# A minibinder against a bacterial UDP-N-acetylglucosamine acyltransferase

The starting design is an 88-residue minibinder that lays a β-sheet and a helix against its target, a bacterial acyl-(acyl-carrier-protein)–UDP-N-acetylglucosamine O-acyltransferase. All structures and effects described here are computed predictions, with no binding measurements behind them.

Target sequence: MAYAHIAHDCVVGSNVIMANCATLAGHVEVDNYVIFGGLCAVHQFCRIGKYAFISGLTGIPKDVPPYIIAAGPRAKPYGLNVVGLERHNFSKEEILILKKAYRLLFRSSLPLNTSLKIIQEELEGKHIEELVDFITNSKRGICR

Starting binder: DNDLFEFEFEDGDFKEKIIAKENSLKADITVGKLKIIIDVDEKNDKAIANIDIKGTKKEQKKALKTIQAVKDIAKEEGMDLEVYVKLN

Backbone model:
């Protein structure tokens, strides 16, 4: 896309789509299959997890977990990126498991560590492992 | 085929439609009562963005901060970007 900007020392994965004027500050990490809406801005040192969708005109001050929609002028999670997951052949079962994890993380009012513990005990799969690993290793914390 | 990218999603209070072409972007975004219309046109190595924001004053202030962040990074990277904002 024209006029998408990637500042210095960014790492950008495969199959990332950046709409016009999507802008990454320095030292941003973007995993595979992320889609940025136009005129979004990512604060330096943030990580954007795979298959995330970043809505247009979204400001991202913290890490965005994989598989979710981040939206609003200051990013908040607005659901699972079902459209993106379906387009990449995630099964209905895989999507349902991710929806359960999403609810525990963002809709339960539980502390983050409690939600992660429940997810690790009750949900299985490589996508769950990647989600937990991303959040556990987040240095800046995640958008909530 | 002019690098057309179309995305449309709606779930609860969130809706977004994007149509992006080689030298233009149109996006229509709804997040609750916040409505944002983005129109970017590029010509002669310059991008002109027209942004219409309907929402509370608090939401508008946050959107303006994001717009300023985009402008600051664009300037640092040598991008010629002009932004026009209409607040409703």
């Amino acid at each position: 896309m024209a006029y998408a900007h990637i500042a210095h020392d960014c790492v950008v994965g495969s199959n990332v789509i950046m709409a016009n004027c999507a802008t990454l500050a320095g030292h941003v990490e973007v995993d595979n299959y992320v889609i940025f809406g136009g005129l979004c801005a990512v604060h330096q040192f943030c990580r954007i997890g795979k298959y995330a969708f970043i809505s247009g005109l979204t400001g991202i001050p913290k890490d965005v977990p994989p598989y979710i929609i981040a939206a609003g002028p200051r990013a908040k999670p607005y659901g699972l990126n079902v459209v993106g997951l379906e387009r990449h052949n995630f099964s209905k079962e895989e999507i349902l498991i991710l929806k359960k994890a999403y609810r525990l993380l963002f809709r339960s009012s539980l502390p983050l560590n409690t939600s992660l513990k429940i997810i690790q005990e009750e949900l299985e799969g490589k996508h769950i492992e990647e989600l937990v690993d991303f959040i556990t290793n987040s240095k800046r914390g995640i958008c909530r | 085929d002019n690098d057309l990218f179309e995305f449309e999603f709606e779930d609860g209070d969130f809706k977004e439609k994007i149509i992006a072409k080689e030298n233009s972007l149109k996006a229509d975004i709804t997040v609750g009562k916040l409505k944002i219309i983005i129109d970017v046109d590029e010509k002669n190595d310059k991008a002109i963005a027209n942004i219409d924001i309907k929402g509370t004053k608090k939401e508008q202030k946050k959107a303006l901060k994001t717009i300023q962040a985009v402008k600051d990074i664009a300037k640092e990277e040598g991008m010629d970007l002009e932004v026009y904002v209409k607040l409703n």

On one side, the binder's Phe7, Phe9 and Phe14 cover a largely hydrophobic patch that includes target Phe53, Ile69, Ala71 and Val83. Next door, binder Glu16 hydrogen-bonds to target Ser55 and the backbone of Gly56. Aliphatic side chains from the sheet and helix gather around the target's Leu39, Leu57 and Pro73. At the far end, binder Glu42, Ala47 and Met79 surround target Tyr3.

Each candidate makes substitutions in the running best, initially this design, and is compared with it.

## The helix and central strands

The first candidate, Ile67Ser/Val70Trp, underperforms in silico. Both positions are on the binder's helix, where Ile67 rests against target Leu57 and Val70 against target Leu39. The variant cannot be placed reliably on the target, so any explanation is an inference: serine offers a leucine little hydrophobic surface, and tryptophan may be too large for the space valine fills.

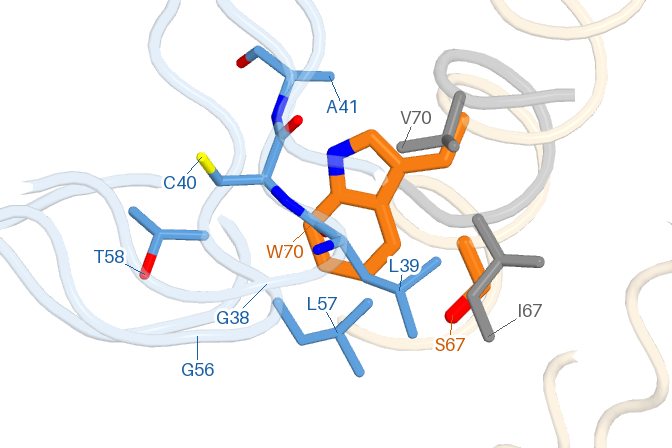
Val70Trp and Ile67Ser laid onto the earlier pose near target Leu39 and Leu57, with old side chains gray, new ones orange and target residues blue. Dashes in these pictures mark polar contacts in a single prediction; the text counts only contacts that most of the models share.

With Glu22Ala/Ile38Met, the modelled interaction gets weaker. The binder's loop residue Glu22 only grazes target Ala2, while Ile38, on strand 4, sits against target Leu39. Methionine keeps the hydrophobic character but gives up the compact β-branched shape that suits a strand. That may matter, though no dependable pose emerges to show it.

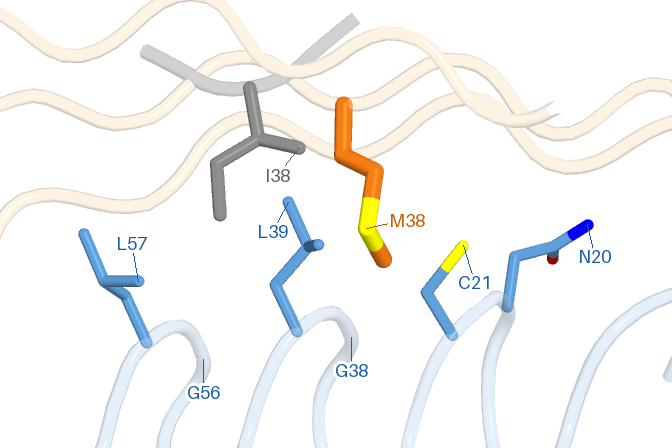
Ile38Met laid onto the earlier pose, near target Leu39, Gly56 and Leu57.

Ala20Leu/Leu25His comes out behind in the prediction. Both original residues lie by target Asn20, with Leu25 on strand 3 making real contact and Ala20 on strand 2 just brushing it. Extra bulk at one site and a polar ring at the other could each disturb the fit, but the variant's placement is too uncertain to tell.

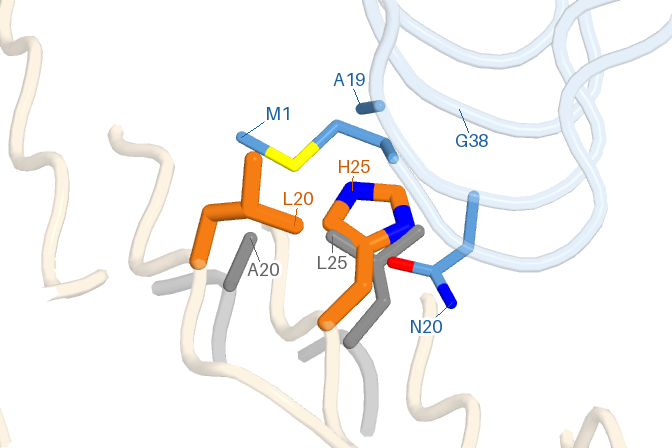
Leu25His and Ala20Leu near target Ala19, Asn20 and Gly38.

Leu34Ala/Lys46Arg is predicted to destabilize the complex. Leu34, on strand 4, leans on the ring of target Pro73, which alanine would struggle to reach. Lys46 hydrogen-bonds to target Tyr3 through its backbone, something arginine could also do. The shortened leucine is the more natural suspect, although the pose is unresolved and neither substitution is tested alone.

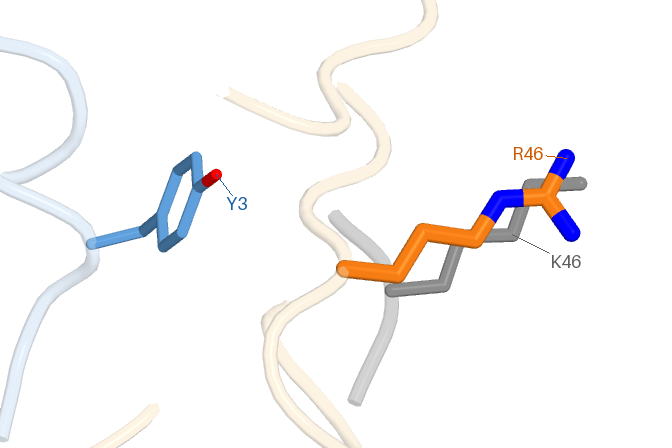
Lys46Arg beside target Tyr3.

For Lys21Tyr/Ile29Pro, the modelled interaction is weaker. Lys21 has only a glancing contact with target Asn20, whereas Ile29 lies over target Gly56 from strand 3. Proline lacks the amide hydrogen used in strand pairing, so it may distort the sheet itself. The model settles on no clear binding arrangement.

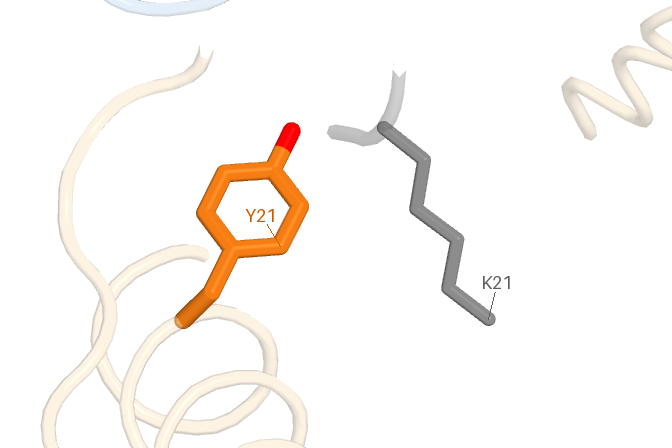
Lys21Tyr laid onto the earlier pose, with no target residue close enough to draw.

Ile29Asn/Val40Asp also underperforms in silico, and its position on the target is uncertain. Asparagine replaces the hydrophobic cover on target Gly56, while aspartate puts a charge where Val40 skims target Asn20, Cys21 and Leu39. Burying such groups costs their hydration, which is a plausible penalty if they find no hydrogen-bond partners.

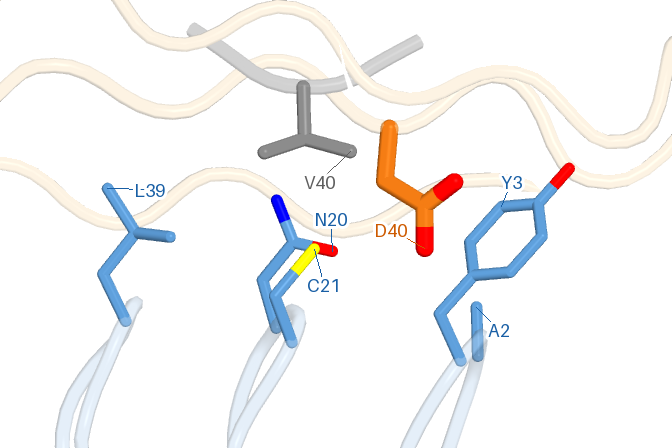
Val40Asp among target Asn20, Cys21 and Leu39.

## Strands 2 and 3

Phe14Met/Leu81Tyr falls behind the running best in the prediction. Phe14, on strand 2, spans target Phe53, Ser55, Ile69 and Ala71, and a flexible methionine probably covers that surface less well than a flat ring. Leu81, on strand 6, hardly reaches target Cys21. With no trustworthy pose, the effect of enlarging it is unknown.

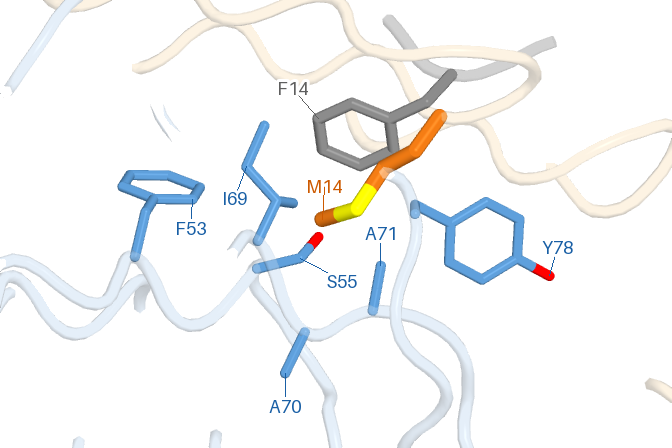
Phe14Met laid onto the earlier pose, facing target Phe53, Ser55, Ile69 and Ala71.

Leu25Asp/Ile29Tyr weakens the modelled interaction, again leaving the placement undefined. It replaces the strand 3 residues that meet target Asn20 and Gly56. Proline, asparagine and tyrosine at binder position 29 have now all appeared in poorer candidates. This suggests that isoleucine's shape and hydrophobicity both suit the site, though a second substitution accompanies each.

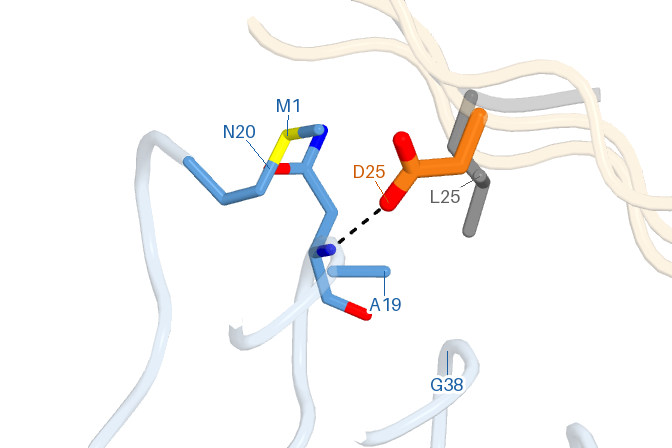
Leu25Asp near target Ala19, Asn20 and Gly38.

## Around the target's Tyr3 and His5

Glu42Lys/Met79Lys comes out far ahead in the prediction. In the binder's loop, Met79 simply lies against target Tyr3 and His5. Lys79 keeps the Tyr3 contact and adds hydrogen bonds to His5 and the backbone of target Ala4. On strand 4, Lys42 also stays against Tyr3, but gives up the glutamate's contact with target Ala2 and its hydrogen bond to Asn20.

Elsewhere, the backbone of binder Ser24 now bonds to Asn20, binder Phe7 reaches target Val83, and binder Ala63 leaves target Pro73. The new polar contacts at position 79 are an attractive explanation, but the charge reversal at 42 may contribute too. Both lysines are carried forward.

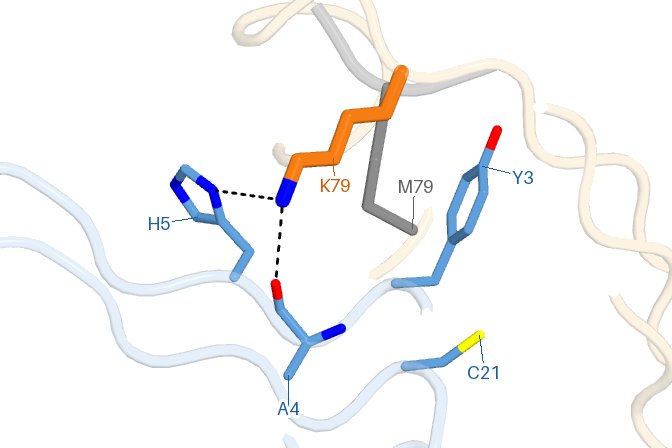
Met79Lys beside target Tyr3, Ala4 and His5.

Gly32Asp/Lys79Asp is predicted to stabilize the complex by a large margin. Gly32, in a binder loop, has no consistent target contact, whereas Asp32 lies against target Tyr78 and hydrogen-bonds to it. Asp79 loses the bond to the target's Ala4 backbone but keeps the His5 bond and the Tyr3 contact. Binder Glu22 gains a backbone bond to target Asn20, and binder Leu81 now meets Tyr3.

Histidine can donate or accept a hydrogen bond, so position 79 may need a polar partner for His5 more than a particular charge. The gain cannot be divided between the two aspartates, and both join Lys42 in the running best.

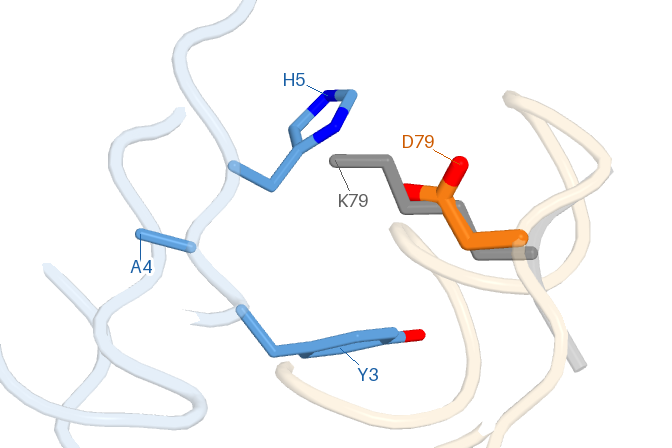
Lys79Asp beside target Tyr3, Ala4 and His5.

## The Phe53 patch and the Pro73 loop

Leu34Arg/Glu77Asn underperforms badly in silico. Arg34 only skirts target Gly72, Pro73 and Tyr78, where leucine makes firm contact with the proline. On the helix, Asn77 remains against target His5 and adds a hydrogen bond to it. A salt bridge also appears between binder Asp11 and target Arg107, while binder Val40 and Thr66 lose target Asn20 and Gly59, respectively. The added polar contacts seem unable to make up for the looser packing.

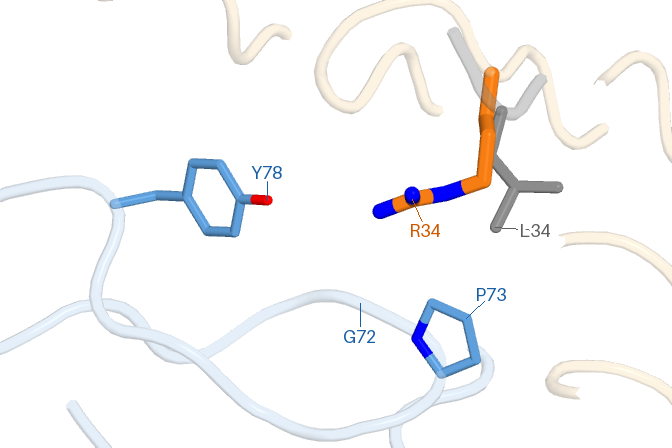
Leu34Arg near target Gly72, Pro73 and Tyr78.

With Phe7Leu/Val31Lys, the modelled interaction gets much weaker. On strand 1, Leu7 still touches target Phe53 and Val83 but falls short of Ile69. On strand 3, Lys31 keeps target Tyr78 and loses Ala71. Binder Asp32 also lets go of Tyr78 entirely, and binder Phe14 comes off target Ser55. Both substitutions reduce hydrophobic coverage, and the disturbance appears to spread to their neighbours.

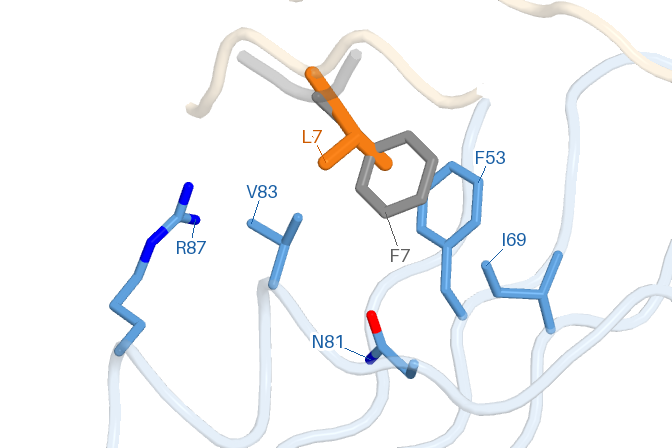
Phe7Leu among target Phe53, Ile69 and Val83.

Glu16Lys/Leu34Met is predicted to destabilize the complex severely, and no reliable pose remains. Glu16, on strand 2, lies against target Phe53 and hydrogen-bonds to Ser55 and the Gly56 backbone. Lysine cannot accept hydrogen bonds as a carboxylate does, which could explain the result. Methionine may also fit target Pro73 less snugly than leucine.

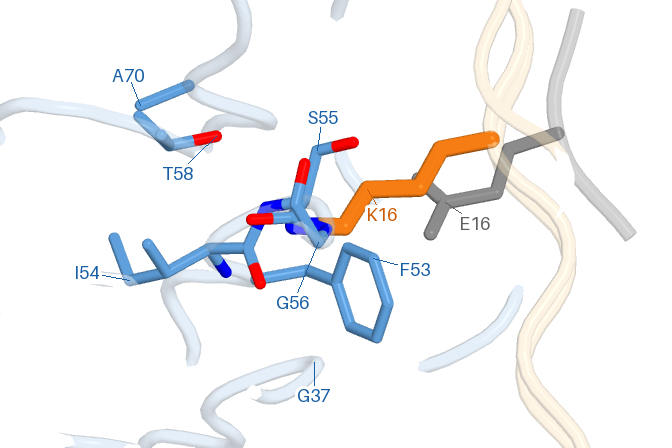
Glu16Lys laid onto the earlier pose, near target Phe53, Ser55 and Gly56.

Phe5Asp/Phe7Gln lands far behind in the prediction. In the running best, Phe5 covers target Ile17, Ala19, Ile35 and Phe53, but Asp5 holds no lasting contact. Gln7 leaves target Phe53, Ile69 and Val83 to hydrogen-bond with Arg87, while the backbone bond from binder Glu6 to that arginine disappears. Binder Leu4 moves onto Ile17 and Ile35, and binder Phe9 trades Ile69 for Phe53. This reshuffling seems a poor replacement for aromatic rings on a hydrophobic surface.

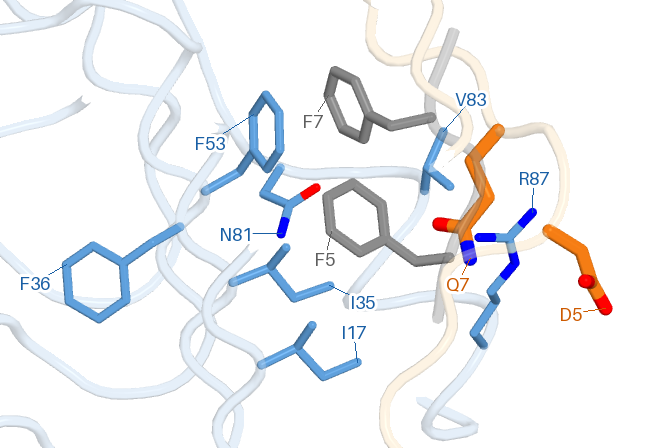
Phe7Gln and Phe5Asp near target Ile17, Ile35, Phe53 and Arg87.

## From the target's Thr23 to Leu57 and Tyr78

Ala47Glu/Ile73Leu makes the modelled interaction much weaker. Ala47, on strand 5, sits against target Tyr3, and the helix's Ile73 against target His5 and Thr23. Neither replacement keeps a stable contact. The binder shifts, pulling even its distant Phe5 off target Ile17, Ala19 and Ile35. Glutamate may crowd the tyrosine, or leucine's different branching may spoil the fit of the helix.

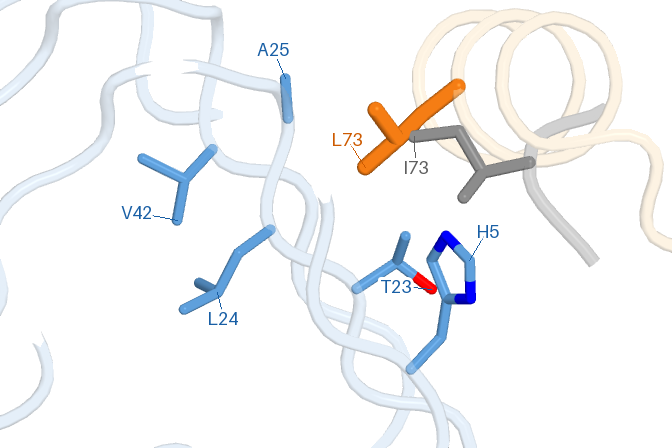
Ile73Leu near target His5 and Thr23.

Glu16Leu/Leu25Met underperforms by a wide margin in silico. The binder adopts a different pose: Leu16 meets target Thr23, and Met25 lies by target Leu57, Thr58 and Pro73, whereas Leu25 in the running best contacts Gly38. The hydrogen bonds to target Ser55 and Gly56 are gone. Both candidates lacking Glu16 lose the original pose, consistent with this carboxylate helping to hold the binder in register.

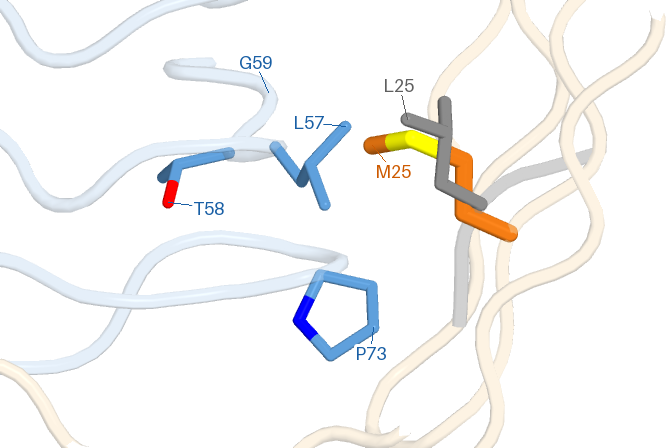
Leu25Met, with the old binder laid onto the new pose, near target Leu57, Thr58 and Pro73.

Asp32Glu/Ile67Gly comes out far behind in the prediction. Glu32 preserves both the contact and the hydrogen bond with target Tyr78, but Gly67 scarcely reaches target Leu57. Smaller contacts rearrange, with binder Leu81 leaving target Tyr3 and the binder's Asp45 backbone bonding to it. Glycine is the likelier cause, since it removes hydrophobic bulk and tends to loosen helices. The earlier serine here fits that reading, though neither is isolated.

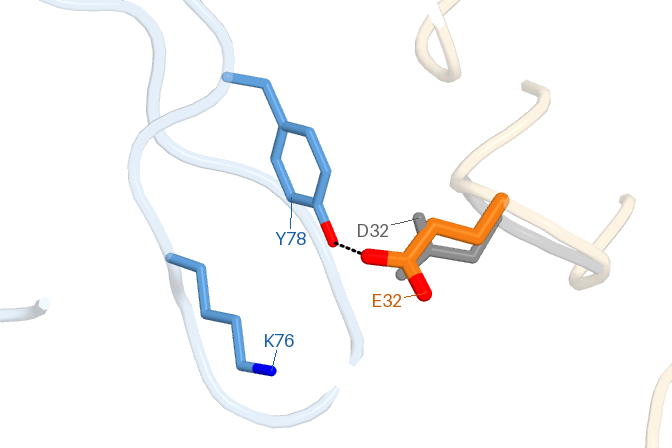
Asp32Glu near target Lys76 and Tyr78.

For Phe14Ile/Leu34Gln, the prediction is a strongly destabilized complex with no well-defined pose. Phe14 in the running best spans target Ser55, Ile69, Ala71 and Tyr78. Isoleucine, like methionine before it, probably cannot match the ring's breadth. Glutamine meanwhile presents a polar group to target Pro73, and every replacement tried for Leu34 has been part of a poorer candidate.

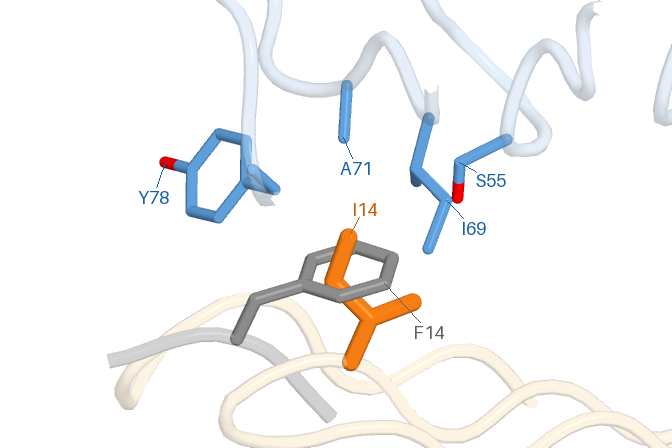
Phe14Ile facing target Ser55, Ile69, Ala71 and Tyr78.

Ile36Phe/Asp45Phe comes out about level in the prediction and is not carried forward. On strand 4, Phe36 contacts target Leu57 as isoleucine does, while Phe45 in the loop grazes target Tyr3 as lightly as aspartate. Binder Ile38 and Ile51 pick up Leu57, and Ile38 loses target Gly56. There appears to be room for the larger rings, but no net benefit.

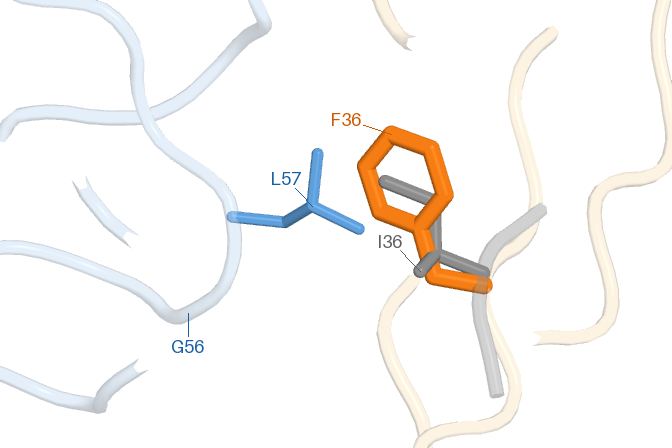
Ile36Phe beside target Gly56 and Leu57.

## The whole interface

The best design overall is the tenth candidate, which differs from the start by Gly32Asp/Glu42Lys/Met79Asp. It far outperforms the start in silico, and its interface is predicted with confidence. The hydrophobic centre keeps its original side chains, with the changes at the edges, where Lys42 also hydrogen-bonds to the backbone of target Met1.

Final binder: DNDLFEFEFEDGDFKEKIIAKENSLKADITVDKLKIIIDVDKKNDKAIANIDIKGTKKEQKKALKTIQAVKDIAKEEGDDLEVYVKLN

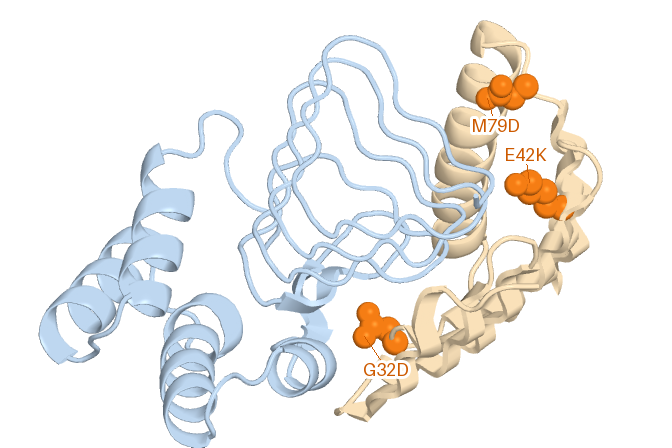
The final complex, with the target pale blue, the binder pale orange and side chains that differ from the start as orange spheres.

Because substitutions come in pairs, preferences at single positions remain inferences. The predictions favor phenylalanines at binder positions 5, 7 and 14, covering the target surface from Ile17 and Ile35 across Phe53 to Ile69, with Glu16 bonding to target Ser55 and Gly56. They favor well-fitted aliphatic binder residues through the middle: Leu25 at target Gly38, Ile29 at Gly56, Val31 at Ala71, Leu34 at Pro73, Ile67 at Leu57, Ile38 and Val70 at Leu39, and Ile73 at Thr23. Position 36 tolerates either isoleucine or phenylalanine.

At the edges, they favor a carboxylate at binder position 32 for target Tyr78, a hydrogen-bonding side chain at 79 for target His5, and Lys42 with a small Ala47 beside target Tyr3. The changes to avoid, as modelled, are shrinking or charging the hydrophobic contacts, putting proline in the sheet or glycine in the helix, removing the Glu16 carboxylate, and giving up close packing in exchange for a new hydrogen bond.